# Mutating a minibinder against a mycothiol acetyltransferase

The target is a mycothiol acetyltransferase from Halobacteria, possibly one domain of it, and the binder is a 91-residue miniprotein.

Target sequence: MNVREADEGDIEGIRGVARRSWERDSPEILSRETIVETVEEWYGPDRLAFDIGSDDAHVLVASGNDGVIGFAHAVGESGTGTLLRLYVDPEYRDRGVGTRLLEAVCGALADGGCTDVEAMVLEANKPGNAFYRGFGFEPDRESETTIGGDAYDEVVYTLTL

Starting design: SKYMEEEKKKVLRKMEKLVEEMVELAKKDPNFSYRMARLMWDFKGYVHVGVKNFADKEAAEGVIEALREFLENYPQYKDHLQEALEKLEAL

This is the structural model for those sequences.
Amino acid sequence: MNVREADEGDIEGIRGVARRSWERDSPEILSRETIVETVEEWYGPDRLAFDIGSDDAHVLVASGNDGVIGFAHAVGESGTGTLLRLYVDPEYRDRGVGTRLLEAVCGALADGGCTDVEAMVLEANKPGNAFYRGFGFEPDRESETTIGGDAYDEVVYTLTL
Amino acid sequence: SKYMEEEKKKVLRKMEKLVEEMVELAKKDPNFSYRMARLMWDFKGYVHVGVKNFADKEAAEGVIEALREFLENYPQYKDHLQEALEKLEAL
Repeated sequence: MNVREADEGDIEGIRGVARRSWERDSPEILSRETIVETVEEWYGPDRLAFDIGSDDAHVLVASGNDGVIGFAHAVGESGTGTLLRLYVDPEYRDRGVGTRLLEAVCGALADGGCTDVEAMVLEANKPGNAFYRGFGFEPDRESETTIGGDAYDEVVYTLTL
Repeated sequence: SKYMEEEKKKVLRKMEKLVEEMVELAKKDPNFSYRMARLMWDFKGYVHVGVKNFADKEAAEGVIEALREFLENYPQYKDHLQEALEKLEAL
């Protein structure tokens, strides 16, 4: 497994991980066409090309023999990093991929001058909450988000870099 | 094509909506936040799609004016959004 900055050749692999993650983790009864539309909207090739090509963004991939198995996307804003996405292919979870991606993206944010980073996790996502706390993030505040028209509680985590 | 025209309208509506959301958030709390960072990044992404695929300055005039007003009222976000504004103005 190799963790590195993404390039445009990784776009289809990133989209694949996103789709498989949504198919595994989405609320029940989401149709395949809804998942495809969401991936096209949030992970369209031109959107990912912008993310990868932007100096203010850090898009990292974990690659193995089968291609991209995880990715992270963070941005640096006024000395605070924002972790927008962290996905690991469901078939490769619990192998330290997420930890290695998070270590790398935090390093990139720090090298760019950030002094802290924020991440957000749904309150009900117990494995996600345990993951960020185990990494060293501290819960900072609670908030609410909307997914598919329904409200969900979320926790904003902060880590000093 | 008709597909391209529908995609153009969707991108423009997304940009307009994102500026509205940034304004409403800043009215409540002008300080930097996770939500503002996400909105600004999403906005920059839609500007990229719009400028690359659907170069139409006349359709974007409303977004340009709203963004200018936002940055005049909240100059702390200028460094984050100035490039996006310049791309729209160059259409």

All structures and binding outcomes here are computed by a model, not measured.

The binder docks mainly through its second helix. Its Tyr34 and Trp41 rest on the target's strands, while its Asp42 and Lys52 pair with Arg47 and Asp46 on a target helix. Each step mutates the template, meaning the best design so far, and is compared with it.

## Lysine 52 to tyrosine

Does lysine 52 to tyrosine help or hurt? It is predicted to hurt. Tyrosine lacks the charge for lysine's salt bridge with the target's Asp46. That may matter here, but the variant cannot be placed reliably, so the cause is uncertain.

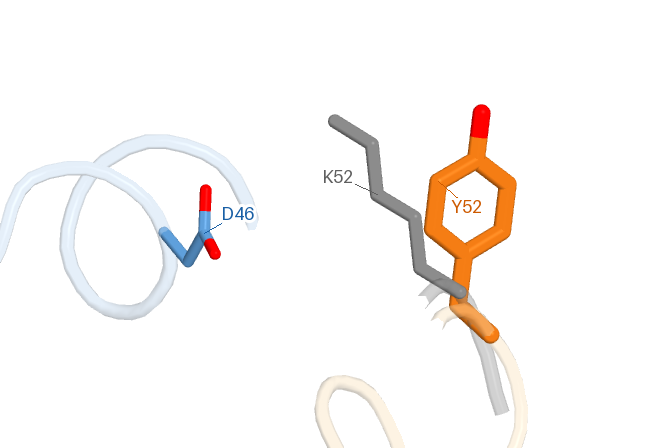
Lysine 52 to tyrosine near Asp46, with the old side chain gray, the new one orange and target residues blue. Here and below, any dashes link polar atoms that lie close in one sampled model; the text follows the consensus of the predictions, so the two can differ.

## Lysine 14 to arginine, histidine 48 to methionine

Is the variant with lysine 14 to arginine and histidine 48 to methionine worse at binding? Yes, it is predicted to be far worse. In the template, Lys14 pairs with the target's Glu41 and His48 lies against its Phe50. No dependable binding arrangement emerges for the variant, and neither mutation can be singled out.

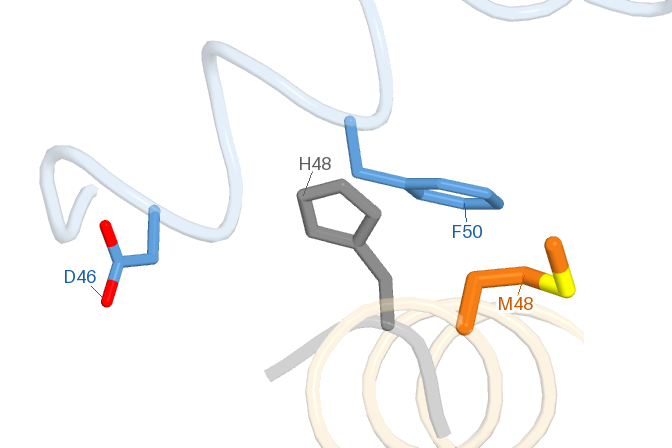
Histidine 48 to methionine, with the target's Asp46 and Phe50.

## Tryptophan 41 to phenylalanine

What is the best estimate for tryptophan 41 to phenylalanine? It greatly weakens predicted binding. Tryptophan nestles among the target's Phe50, Ser54, Asp56, Ala57, His73, Val75 and Leu84 and hydrogen-bonds to Asp51. The variant's placement is uncertain, but phenylalanine is smaller and has no ring NH, so it probably loses both fit and bond.

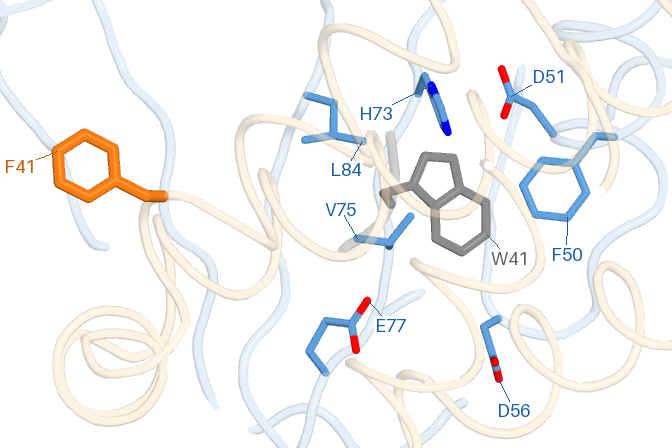
Tryptophan 41 to phenylalanine, laid onto the template's pose, with target residues including Phe50, Asp51 and His73.

## Arginine 35 to glutamine, glutamate 83 to lysine

Do arginine 35 to glutamine and glutamate 83 to lysine help or hurt? Together they are predicted to help, and this becomes the template. Arg35 has no lasting contact, whereas glutamine hydrogen-bonds to the target's Arg141, Ser143 and Glu154. The binder's Arg38 also gains a salt bridge with Glu154.

Removing a positive charge near Arg141 may be useful. Position 83, in the fourth helix, makes no persistent contact either way, but credit cannot be divided between the mutations.

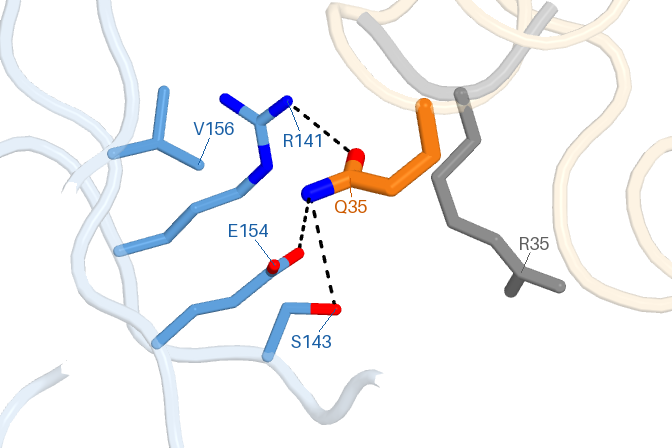
Arginine 35 to glutamine, with the target's Arg141, Ser143 and Glu154.

## Tryptophan 41 to valine

Does tryptophan 41 to valine give a worse binder? Yes, far worse in the prediction. Valine reaches only the target's Val75 and Leu84, and the bond to Asp51 disappears. As with phenylalanine, the site appears to need tryptophan's size and hydrogen-bond donor.

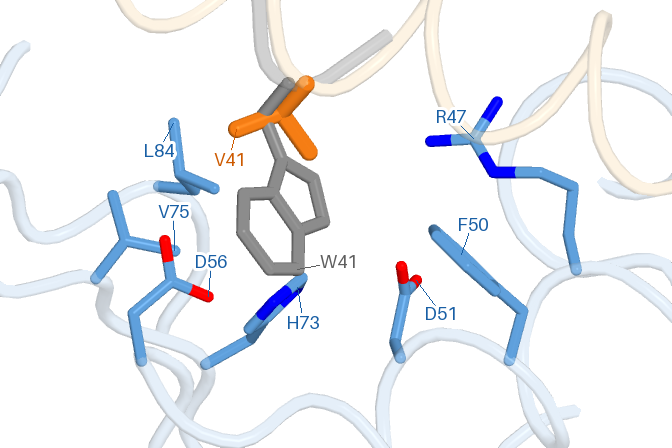
Tryptophan 41 to valine, with target residues including Asp51, Val75 and Leu84.

## Phenylalanine 32 to arginine

Does phenylalanine 32 to arginine strengthen, weaken or preserve binding? It strengthens it, by the model's estimate, and is carried forward. This loop position goes from no stable contact to grazing the target's Glu77, Thr80 and Thr82. A polar side chain may suit the interface's edge, but such faint contacts do not explain the gain.

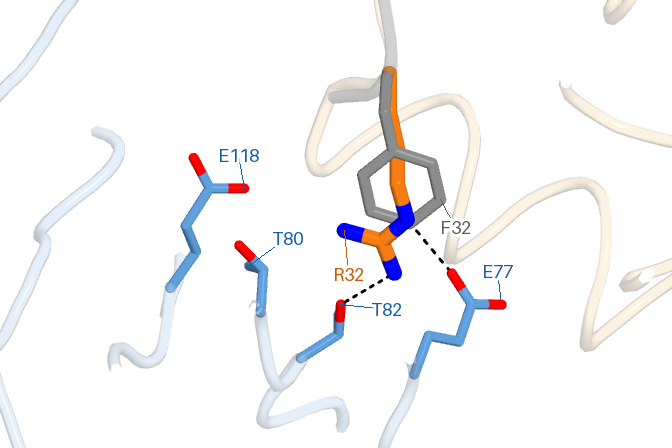
Phenylalanine 32 to arginine, with the target's Glu77, Thr80 and Thr82.

## Serine 33 to glutamate, arginine 38 to tyrosine

Do serine 33 to glutamate and arginine 38 to tyrosine help or hurt? They hurt predicted binding badly. Loop position 33 only brushes the target's Glu118 and Arg141, before and after. Tyr38 contacts the target's Leu84 and Arg85 but gives up arginine's hydrogen bond to Thr145 and salt bridge with Glu154. Those losses could be responsible, as could the new negative charge near Glu118.

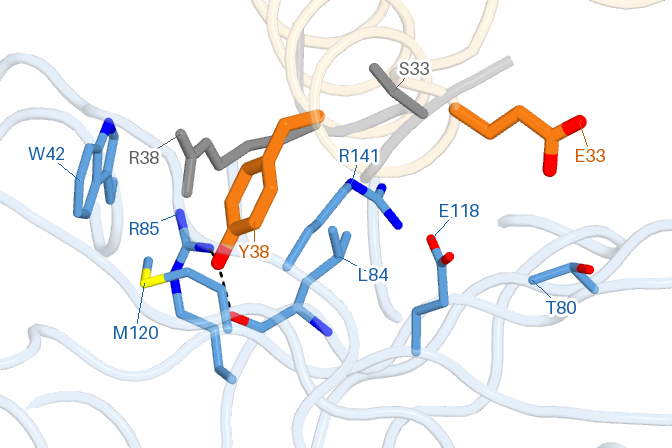
Serine 33 to glutamate and arginine 38 to tyrosine, with target residues including Leu84, Arg85 and Glu118.

## Tyrosine 34 to isoleucine

Is the tyrosine 34 to isoleucine variant worse than the template? Yes, it is modelled as worse. Isoleucine keeps tyrosine's packing against the target's Thr82, Glu118, Ala119, Met120 and Val156, but loses the hydrogen bonds to Glu118 and the Leu83 backbone. Hydrophobic bulk alone seems insufficient here.

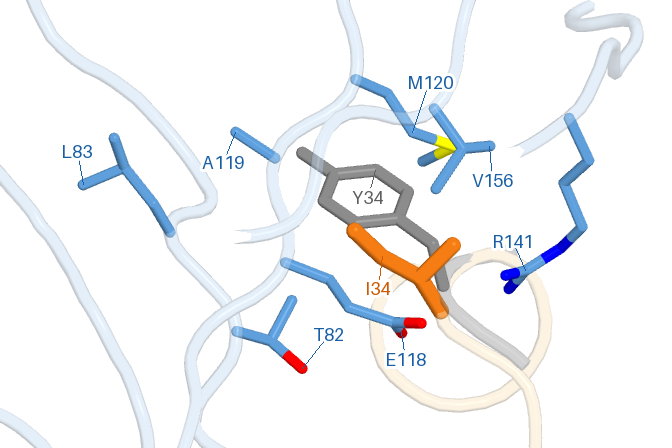
Tyrosine 34 to isoleucine, with target residues including Thr82, Leu83 and Met120.

## Arginine 32 to histidine

What is the estimate for arginine 32 to histidine? Predicted binding is preserved, and the template stays. Arginine's light touches on the target's Glu77, Thr80 and Thr82 vanish at no apparent cost, suggesting that its advantage over phenylalanine does not rest on them.

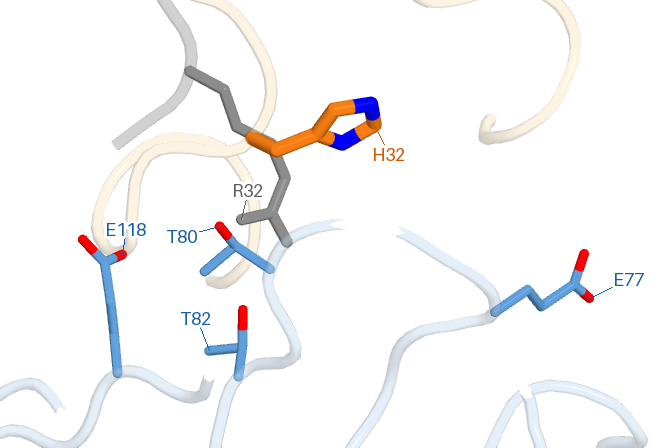
Arginine 32 to histidine, with the target's Glu77, Thr80 and Thr82.

## Glutamine 35 to leucine

Does glutamine 35 to leucine help or hurt? Neither, in the prediction, so glutamine remains. Leucine gives up the hydrogen bond to the target's Glu154 and just skims Glu144. The bond therefore looks dispensable. Both residues are uncharged, unlike the original arginine.

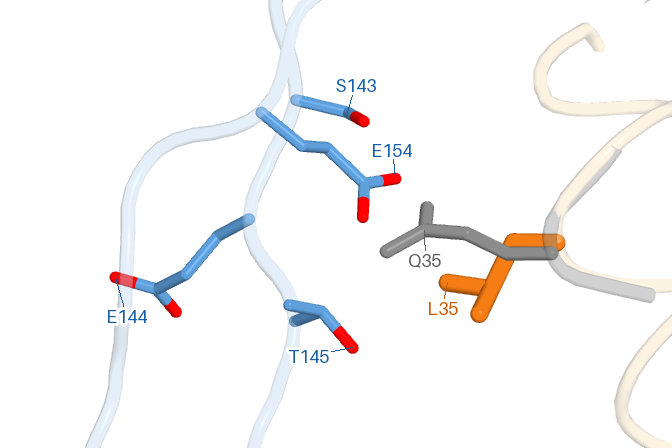
Glutamine 35 to leucine, with the target's Glu144 and Glu154.

## Aspartate 42 to phenylalanine

Is binding worse with aspartate 42 to phenylalanine? Yes, it is expected to be. The ring lies against the target's Glu41, Trp42 and Arg47, but aspartate's salt bridge with Arg47 is gone. Charge pairing seems worth more here than added surface.

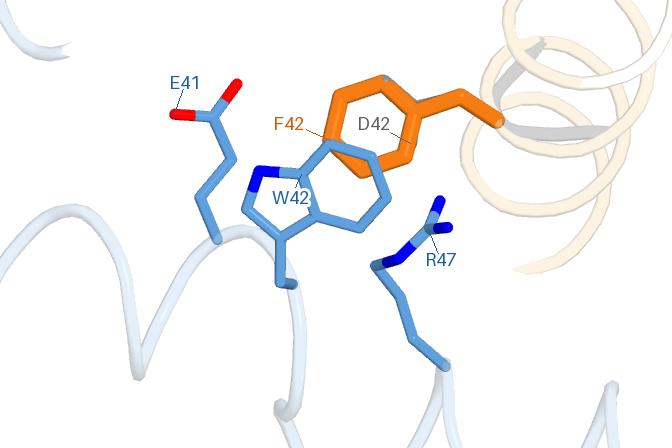
Aspartate 42 to phenylalanine, with the target's Glu41, Trp42 and Arg47.

## Lysine 44 to arginine

Does lysine 44 to arginine strengthen, weaken or preserve binding? It preserves it, by this estimate, and lysine stays. Arginine keeps the contact with the target's Phe50 and adds a salt bridge with Asp56. Lysine also forms that bridge in some variants, which may explain the tie.

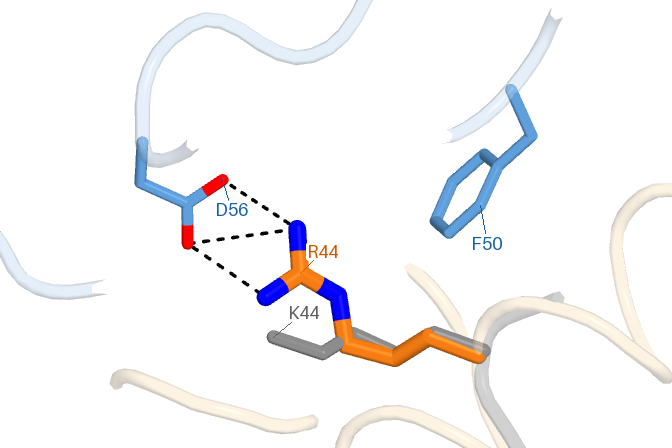
Lysine 44 to arginine, with the target's Phe50 and Asp56.

## Lysine 44 to isoleucine, valine 49 to glutamine

Do lysine 44 to isoleucine and valine 49 to glutamine help or hurt? The model says they hurt. Ile44 still touches the target's Phe50 but brings no positive charge toward Asp56, and Gln49 loses valine's packing against Arg47. Either could account for the decline.

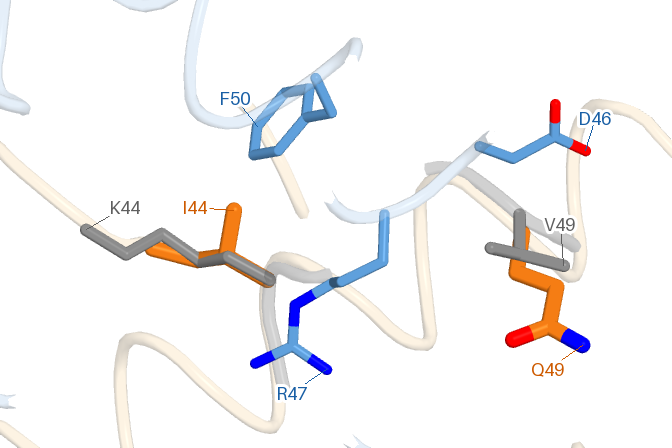
Lysine 44 to isoleucine and valine 49 to glutamine, with the target's Asp46, Arg47 and Phe50.

## Glycine 45 to phenylalanine

Is the glycine 45 to phenylalanine variant a worse binder? No, it is predicted to be better, and it becomes the template. Glycine scarcely meets the target's Arg47 and Phe50, while phenylalanine presses against both and Asp46. The ring probably fills empty space, and replacing glycine may steady the helix.

The binder's Lys44 now pairs with the target's Asp56. Its Lys52 loses the bridge to Asp46, so that pair appears not to be essential.

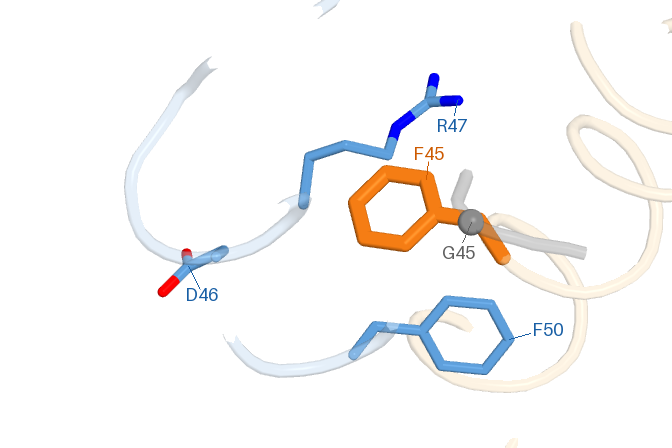
Glycine 45 to phenylalanine, with the target's Asp46, Arg47 and Phe50.

## Tyrosine 34 to glutamine

What is the best estimate for tyrosine 34 to glutamine? Predicted binding weakens sharply. Of tyrosine's target partners only Met120 remains, and the binder's neighboring Gln35 loses its bonds to Ser143 and Glu154. Isoleucine keeps much of the packing and costs less, suggesting that both packing and hydrogen bonding count.

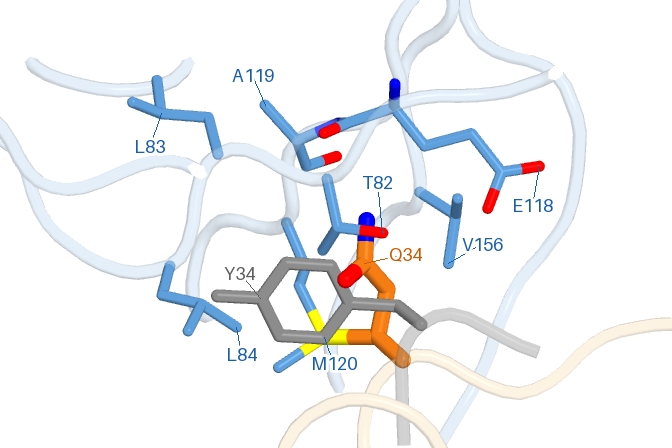
Tyrosine 34 to glutamine, with target residues including Thr82, Leu83 and Met120.

## Lysine 44 to histidine, histidine 48 to tyrosine

Do lysine 44 to histidine and histidine 48 to tyrosine help or hurt? They are predicted to hurt. His44 drops the salt bridge with the target's Asp56, while Tyr48 leans on Phe50 as histidine does. The binder's Tyr34 also loses its bond to the target's Leu83 backbone. The missing bridge is a plausible cause, though it is not tested alone.

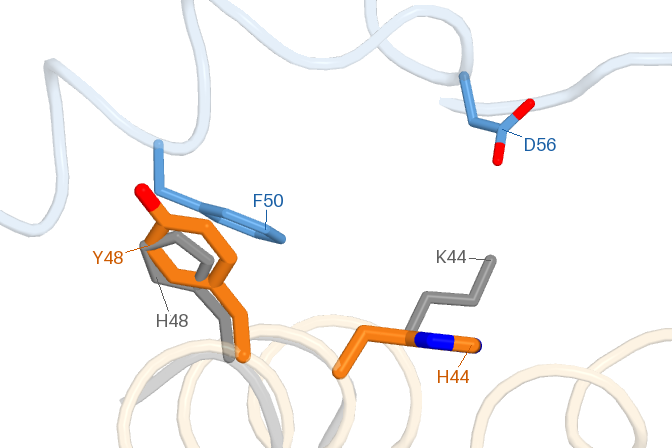
Lysine 44 to histidine and histidine 48 to tyrosine, with the target's Phe50 and Asp56.

## Lysine 44 to asparagine, phenylalanine 45 to glutamate

Is binding worse with lysine 44 to asparagine and phenylalanine 45 to glutamate? Yes, according to the model. Asn44 touches the target's Phe50 but has no bridge to Asp56. Glu45 replaces the aromatic ring and pairs with Arg47, yet sits close to the like-charged Asp51. The lost bridge, lost ring and repulsion may all contribute.

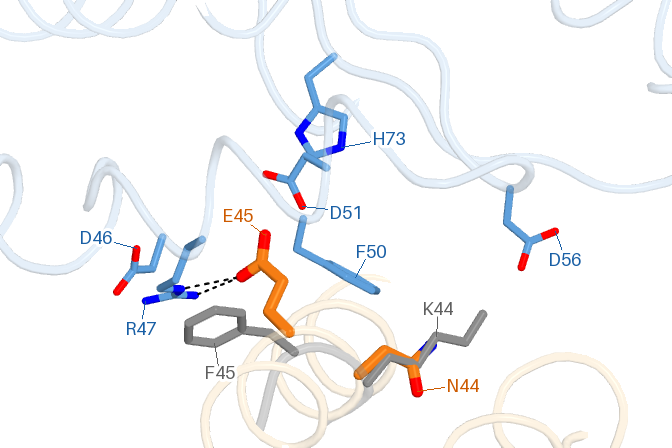
Lysine 44 to asparagine and phenylalanine 45 to glutamate, with target residues including Arg47, Asp51 and Asp56.

## The final design

The best design carries phenylalanine 32 to arginine, arginine 35 to glutamine, glycine 45 to phenylalanine and glutamate 83 to lysine. It is predicted to bind far better than the start, with a confidently modelled interface.

Final sequence: SKYMEEEKKKVLRKMEKLVEEMVELAKKDPNRSYQMARLMWDFKFYVHVGVKNFADKEAAEGVIEALREFLENYPQYKDHLQKALEKLEAL

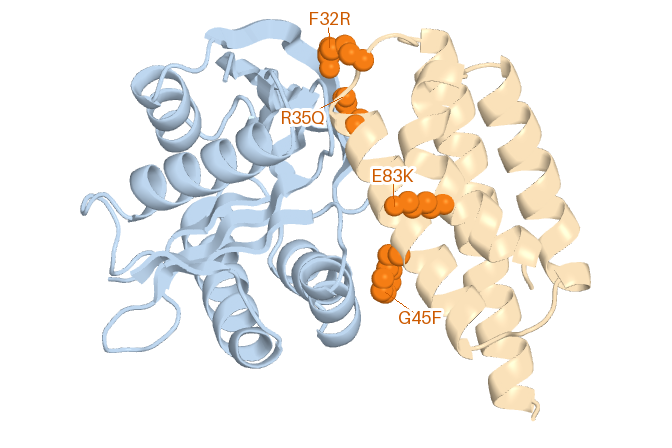
The final complex, with the target pale blue, the binder pale orange and side chains that differ from the start as orange spheres.

## What does this target want from a binder?

The predictions favor two aromatic anchors on the binder's second helix. Trp41 fills the site around the target's Phe50, His73 and Val75 and bonds to Asp51. Tyr34 covers the target's strands around Thr82 and Met120 and bonds to the Leu83 backbone. Every replacement tried for either lowers predicted binding. A third ring, Phe45, is favored over glycine against the target's Arg47 and Phe50.

Around these, the predictions favor complementary charge, with the binder's Asp42 facing the target's Arg47 and lysine or arginine at 44 facing Asp56. Arg38, near the target's Thr145 and Glu154, also looks worth keeping, although the evidence against replacing it, or removing the charge at 44, comes from paired mutations. The edge is more tolerant, accepting arginine or histidine at 32 and glutamine or leucine at 35.

The predictions argue against shrinking the anchors, trading the salt bridge at 42 for bulk, or putting tyrosine at 52. More tentatively, they discourage placing acidic side chains beside the target's own.